Mutating a helical minibinder against ribosome-binding factor A

The surface that the binder covers on ribosome-binding factor A, from Candidatus Enteromonas, combines the side of a helix with a patch of strand and loop. The helix presents hydrophobic side chains flanked by charged ones, while the patch mixes hydrophobic and small polar residues. The binder has 69 residues and meets this surface with two helices and their connecting loop. All structures and outcomes described here are model predictions, untested by experiment.

Target sequence: MAERNGRIKSVIGKDIAEIVMKEIKNPHIGMVSINEVVVNSDYSEARVYVTFFGEGGEKAKLKELKKSEGFVRSRLASKVDLYKAPKVTFILDETFKKAASLEEALQKEQSDLDKLKGE

Starting binder: MSPRQRKLARLRGEMLETGADREQAMADLERAYNNNGPDAPITKYRNEVRLRALRAFSSVADELEAALA

Folding the sequences together gives this model.
Amino acid sequence: MAERNGRIKSVIGKDIAEIVMKEIKNPHIGMVSINEVVVNSDYSEARVYVTFFGEGGEKAKLKELKKSEGFVRSRLASKVDLYKAPKVTFILDETFKKAASLEEALQKEQSDLDKLKGE
Amino acid sequence: MSPRQRKLARLRGEMLETGADREQAMADLERAYNNNGPDAPITKYRNEVRLRALRAFSSVADELEAALA
Repeated sequence: MAERNGRIKSVIGKDIAEIVMKEIKNPHIGMVSINEVVVNSDYSEARVYVTFFGEGGEKAKLKELKKSEGFVRSRLASKVDLYKAPKVTFILDETFKKAASLEEALQKEQSDLDKLKGE
Repeated sequence: MSPRQRKLARLRGEMLETGADREQAMADLERAYNNNGPDAPITKYRNEVRLRALRAFSSVADELEAALA
């Protein structure tokens, strides 16, 4: 059961990524890449983490992309053998901010250590 | 250096390396997409490389976050 469920979630994720990359053609968004698709246990929701290419405008591009959530769900419904296709939710991937936060924490730890050594 | 400091230094180095790999893979994907479109085998290959780099980066970042907690 768990192995089949994992395989089903993997197929859903691949299908969503393919639909987004190939079938969403909106010049205001530009190129969109899918970093991760998280499908919940009952397959009712697929959270889709995305990255936009080009600098700036990520929030505006996300807002525009979210208008396609229904289109992607409809296309997914035609590709998967499920009673009801999951609701698709696009989320901006902010993994880059995690690196900056970790770098700050490392610098603080080194600074605290330097103070203990009498620097 | 303490064992903790050595571990943190190693993880930071790995985070920087995997981050650079991710940035390069993103540039390679963008070039492939622009030159060949989303359906071309080279574009699909570059996206697979990018996803592997992102997962490697995320794994290191998670480990570093746990070590700092």

Each step mutates the running best, initially the starting binder, and is judged against it.

Step 1. The D62E change seems to do little to predicted binding. Asp62, on the binder's second helix, forms a salt bridge with target Lys98. Glutamate carries the same charge on a longer side chain, yet it only grazes that lysine. Since the bridge goes at no clear cost, it probably contributes little. The running best keeps Asp62.

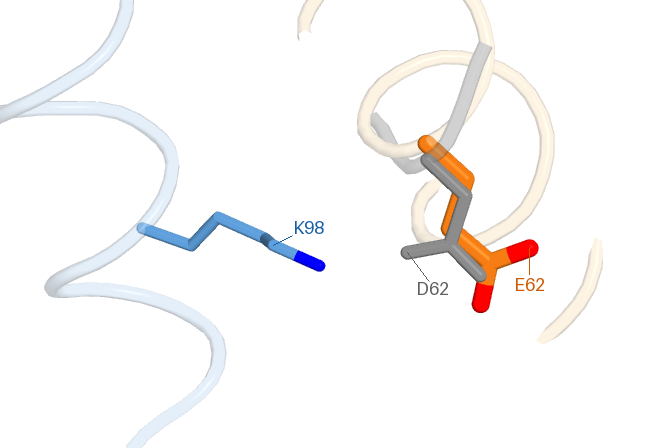
The D62E mutation beside target Lys98, with the old side chain in gray, the new one in orange and the target in blue. Dashes in these pictures mark polar contacts in a single prediction; a bond that most other predictions lack is treated as absent in the text.

Step 2. Under L54A and F57Y, predicted affinity for the target falls steeply. Both positions lie on the binder's second helix, where Leu54 rests against target Asn35 and Phe57 against target Thr95 and Ala99. The mutant has no reliably modelled binding position, so its contacts cannot be read. Alanine removes most of a hydrophobic side chain and tyrosine adds a polar hydroxyl, but this step cannot separate their effects. Both mutations are discarded.

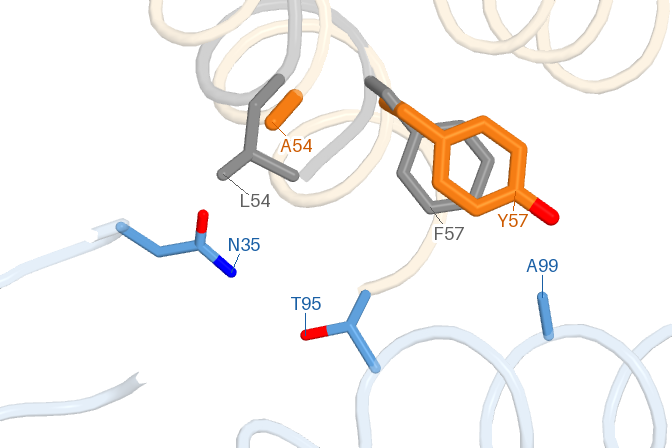
L54A and F57Y, shown with target Asn35, Thr95 and Ala99.

Step 3. The predicted consequence of L29Y is stronger binding. Leu29, on the binder's first helix, lies against Met31 and Phe53 in the target's loops. Tyrosine keeps these contacts and also reaches target Ser33, touching it and forming a hydrogen bond. A ring tipped with a hydroxyl plausibly suits a place where hydrophobic surface borders a polar residue. The mutant becomes the running best.

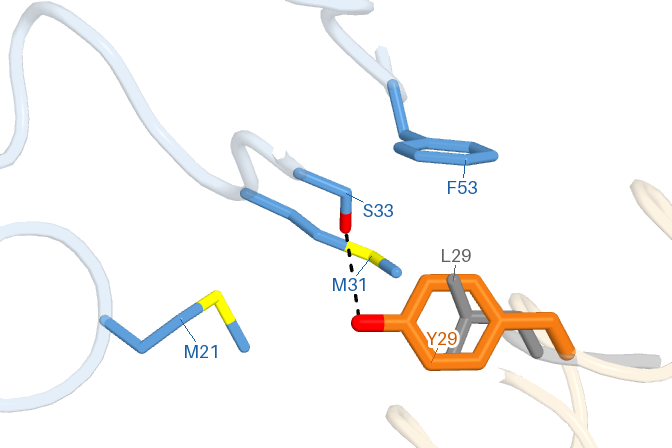
L29Y among target Met21, Met31, Ser33 and Phe53.

Step 4. The paired P38I and A61L changes seem to help predicted binding. In the binder's loop, Pro38 only brushes target Met21, whereas isoleucine settles against target Met21 and Lys22. On the second helix, Ala61 scarcely reaches target Lys98 and Leu102, whereas leucine fits against both and against target Thr95 and Ala99. Elsewhere, binder Arg50 replaces Tyr29 as the hydrogen-bond partner of target Ser33, and binder Leu51 leaves target Asn35. Either larger side chain could be filling unused space, so the credit goes to the pair. Both enter the running best.

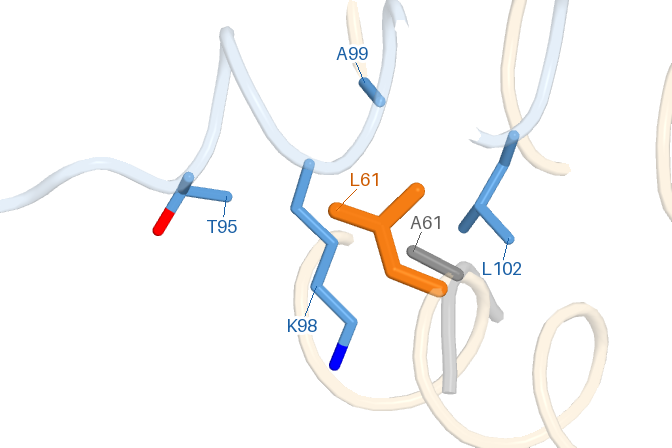
A61L beside target Thr95, Lys98, Ala99 and Leu102.

Step 5. Under P3A, modelled affinity holds steady. Position 3 sits at the start of the binder's first helix, and neither proline nor alanine makes lasting contact with the target, which probably explains the indifference. Binder Ile38 slips off target Lys22 without evident cost. Pro3 stays.

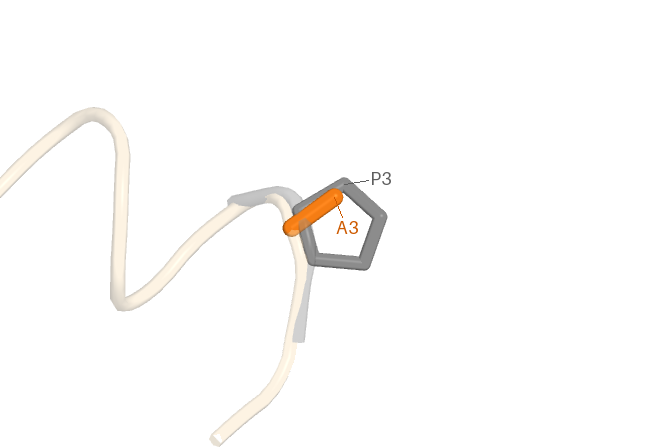
P3A, with no target residue near enough to be drawn.

Step 6. R22Y brings a predicted strengthening of binding. Arg22, on the binder's first helix, makes only glancing contact with target Asn35, Thr51 and Asp93. Tyrosine instead lies against target Phe96, as binder Met26 now does too. Binder Tyr29 recovers the hydrogen bond to target Ser33 from Arg50, and binder Leu51 returns to target Asn35, while binder Tyr33 leaves target Met21. A neutral side chain may suit the hydrophobic Phe96 better than a long, charged one that has no firm partner. Tyr22 joins the running best.

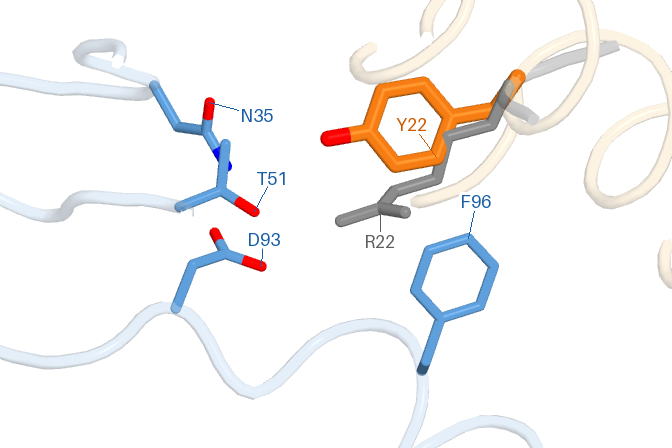
R22Y with target Asn35, Thr51, Asp93 and Phe96.

Step 7. The I38P change, which restores the original loop residue, seems to leave predicted binding much as it is. Binder Ile38 leans on target Lys22, while proline merely skims target Met21. Isoleucine is therefore dispensable in this design, which suggests that A61L supplied most of the gain in step 4. The running best nevertheless keeps Ile38, as the reversal offers no clear advantage.

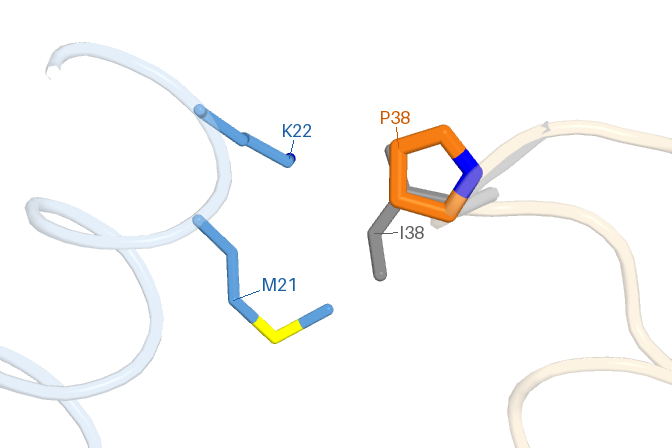
I38P next to target Met21 and Lys22.

Step 8. Under L64I, computed affinity stays about level. On the binder's second helix, leucine and isoleucine both cover target Leu102 and Leu106, so this hydrophobic patch appears to accept either shape. Binder Met15 loses touch with target Ala99, and binder Glu65 no longer lies closely against target Lys98 and Leu102, with little overall effect. Leu64 is retained.

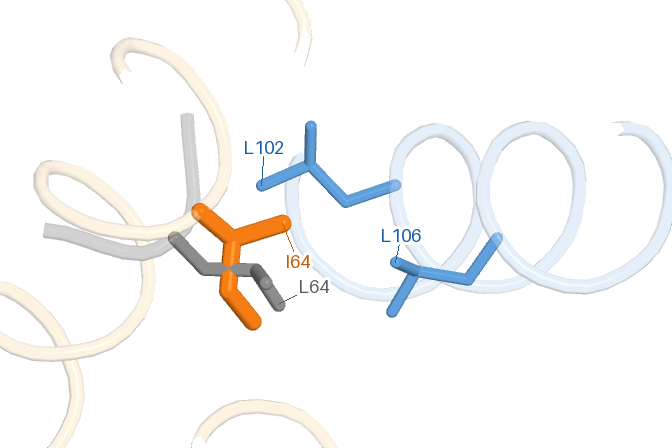
L64I against target Leu102 and Leu106.

Step 9. The expected consequence of E23H and L68Q is preserved binding. On the binder's first helix, histidine rests on target Phe96 just as Glu23 does. Near the end of the second helix, Leu68 contacts target Leu106, whereas the polar glutamine only skirts it and target Leu102, Ala105 and Glu109. Binder Arg12 gains packing against target Glu103, and binder Tyr29 loses its hydrogen bond to target Ser33. Unless opposing effects cancel, neither mutated position is demanding. Neither mutation is kept.

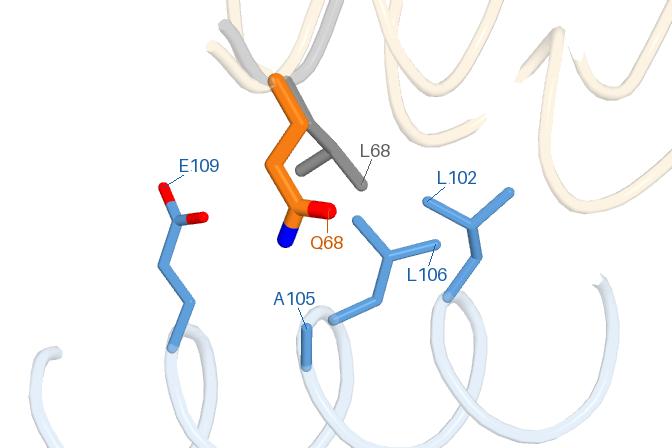
L68Q near target Leu102, Ala105, Leu106 and Glu109.

Step 10. The R4Y and L61Y changes together seem to hurt predicted binding severely. Arg4, early in the binder's first helix, forms a salt bridge with target Glu109, which the uncharged tyrosine hardly reaches. On the second helix, Tyr61 keeps the leucine's contacts with target Lys98, Ala99 and Leu102 but misses Thr95. Binder Met15 and Met26 part from target Ala99 and Phe96 respectively, and the hydrogen bond from binder Tyr29 goes, although binder Leu68 picks up target Leu102. An oversized ring at position 61 may shift the whole binder, but the lost salt bridge could also be responsible. The running best is unchanged.

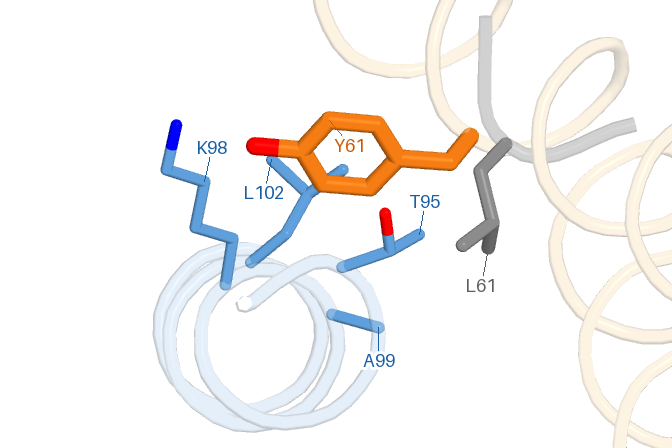
L61Y with target Thr95, Lys98, Ala99 and Leu102.

Step 11. Under Y33H and L54I, predicted affinity barely moves. On the binder's first helix, histidine takes over the tyrosine's contact with target Met31. On the second, isoleucine keeps the leucine's contact with target Asn35 but not with Thr95. Binder Met26 also leaves target Phe53, and Tyr29 again loses its hydrogen bond. Each mutation preserves the general shape or size of its side chain, which may be enough here. Both are set aside.

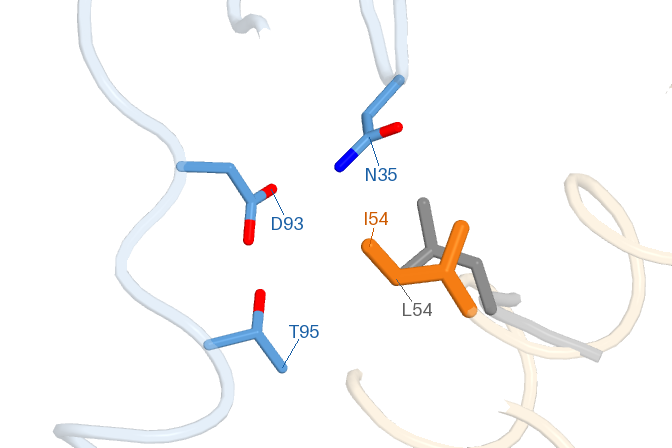
L54I beside target Asn35, Asp93 and Thr95.

Step 12. L68I is predicted to preserve binding. Isoleucine, near the end of the binder's second helix, keeps the leucine's contact with target Leu106 and adds one with target Ala105. With glutamine also tolerated in step 9, this position looks peripheral, and extra contact there earns little. Leu68 remains.

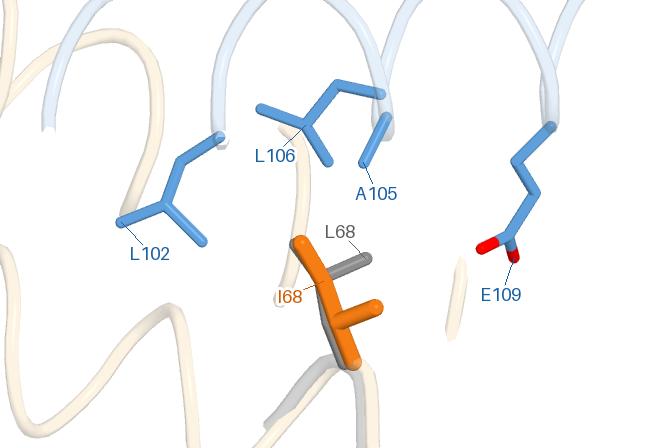
L68I with target Leu102, Ala105, Leu106 and Glu109.

Step 13. The Q5W change seems to make no real difference to modelled binding. Gln5, early in the binder's first helix, touches target Leu113, while tryptophan lies against target Glu109 and Gln110 instead. The large ring exchanges a hydrophobic neighbor for polar ones, which may be why its extra surface brings no benefit. Gln5 is kept.

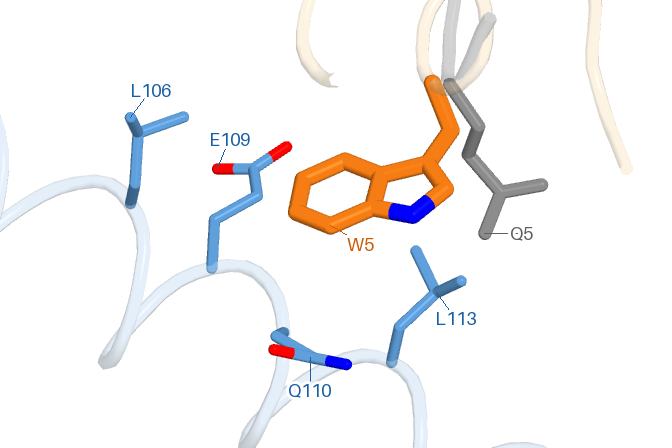
Q5W alongside target Leu106, Glu109, Gln110 and Leu113.

Step 14. Under Y22T, expected affinity holds roughly constant. Threonine on the binder's first helix still reaches target Phe96, and binder Tyr29 gains packing against target Ser33. The improvement in step 6 thus appears not to need an aromatic ring. Removing the arginine, or touching Phe96 with an uncharged side chain, would explain both results. The running best keeps Tyr22.

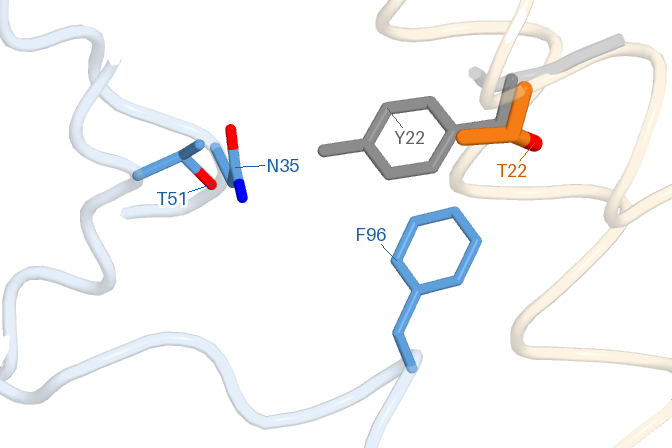
Y22T near target Asn35, Thr51 and Phe96.

Step 15. The computed consequence of F57Y alone is largely unchanged binding. Either ring on the binder's second helix sits against target Thr95, Phe96 and Ala99, so there seems to be room for the hydroxyl. Binder Ile38 loses contact with target Lys22. This points to L54A as the likelier cause of the large loss in step 2, although the surrounding design has since changed. Phe57 stays.

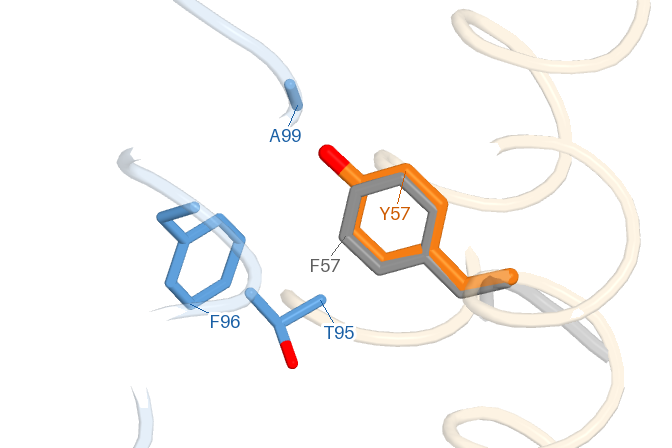
F57Y against target Thr95, Phe96 and Ala99.

Step 16. The L61W and E65I changes, both on the binder's second helix, seem to hurt predicted binding greatly. Trp61 touches target Lys98, Ala99 and Leu102 but gives up the leucine's contact with Thr95. Ile65 stays on target Leu102 but loses the glutamate's packing and salt bridge with Lys98. On the first helix, binder Leu8, Met15 and Met26 separate from target Leu106, Glu103 and Phe96 respectively, while binder Leu68 gains target Leu102. As in step 10, a large ring at position 61 may be prying the first helix away, but again a salt bridge disappears at the same time. Neither mutation is carried forward.

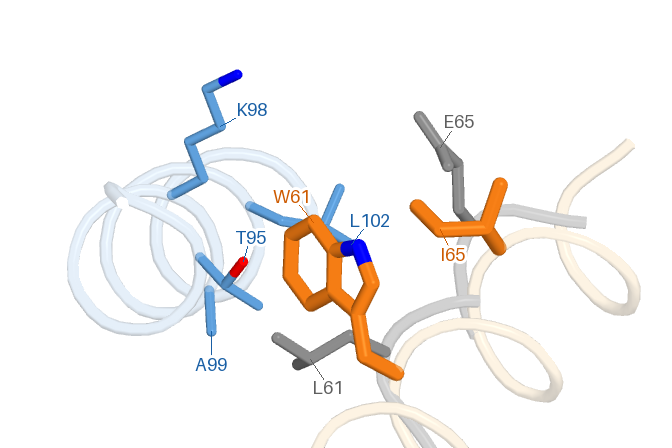
L61W and E65I with target Thr95, Lys98, Ala99 and Leu102.

Step 17. Under D39P, predicted affinity stays much the same. Asp39, in the binder's loop, forms a salt bridge with target Lys22, whereas proline has no persistent contact with the target. Charge pairs exposed to water often contribute little, which may be the case here. Asp39 is retained.

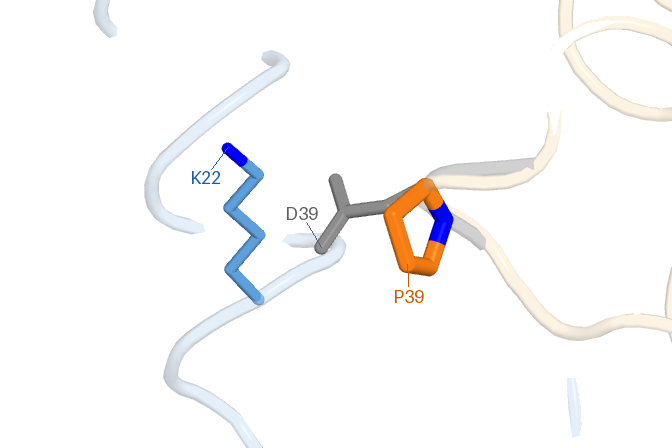
D39P beside target Lys22.

The best design overall is the one reached in step 6, carrying R22Y, L29Y, P38I and A61L. It is predicted to bind far better than the starting binder, and its interface is modelled with confidence.

Final binder: MSPRQRKLARLRGEMLETGADYEQAMADYERAYNNNGIDAPITKYRNEVRLRALRAFSSVLDELEAALA

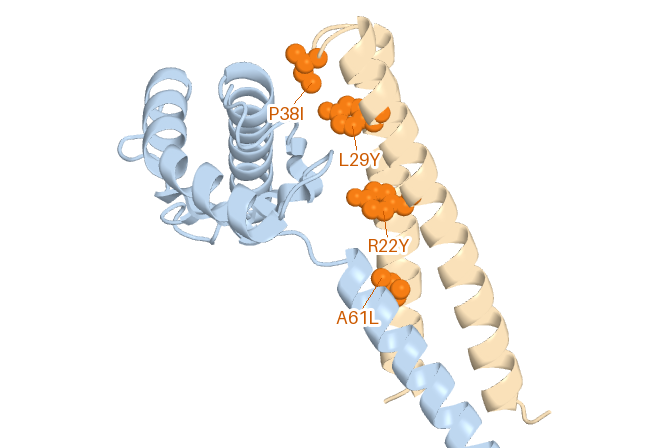
The whole final complex, with the target in pale blue, the binder in pale orange and the side chains that differ from the start as orange spheres.

On this target, the predictions favor well-fitted hydrophobic side chains along the helix face running from Thr95 to Leu106. Binder position 61 does best with leucine, which apparently fills space that alanine leaves open. Position 57 accepts phenylalanine or tyrosine, and positions 54 and 64 accept leucine or isoleucine. Position 22 favors an uncharged residue that reaches target Phe96, with tyrosine and threonine serving about equally. Facing target Met31, Ser33 and Phe53, position 29 favors tyrosine over leucine, although its hydrogen bond can be lost without clear penalty.

Binder positions 3, 5, 38 and 68 tolerate the replacements tried, and the salt bridges from Asp39 and Asp62 each look dispensable. The predictions argue against shrinking position 54 to alanine, placing tyrosine or tryptophan at 61, and removing the charges at 4 and 65 that pair with target Glu109 and Lys98. Each of these cautions comes from a double mutant, so the individual contributions remain uncertain.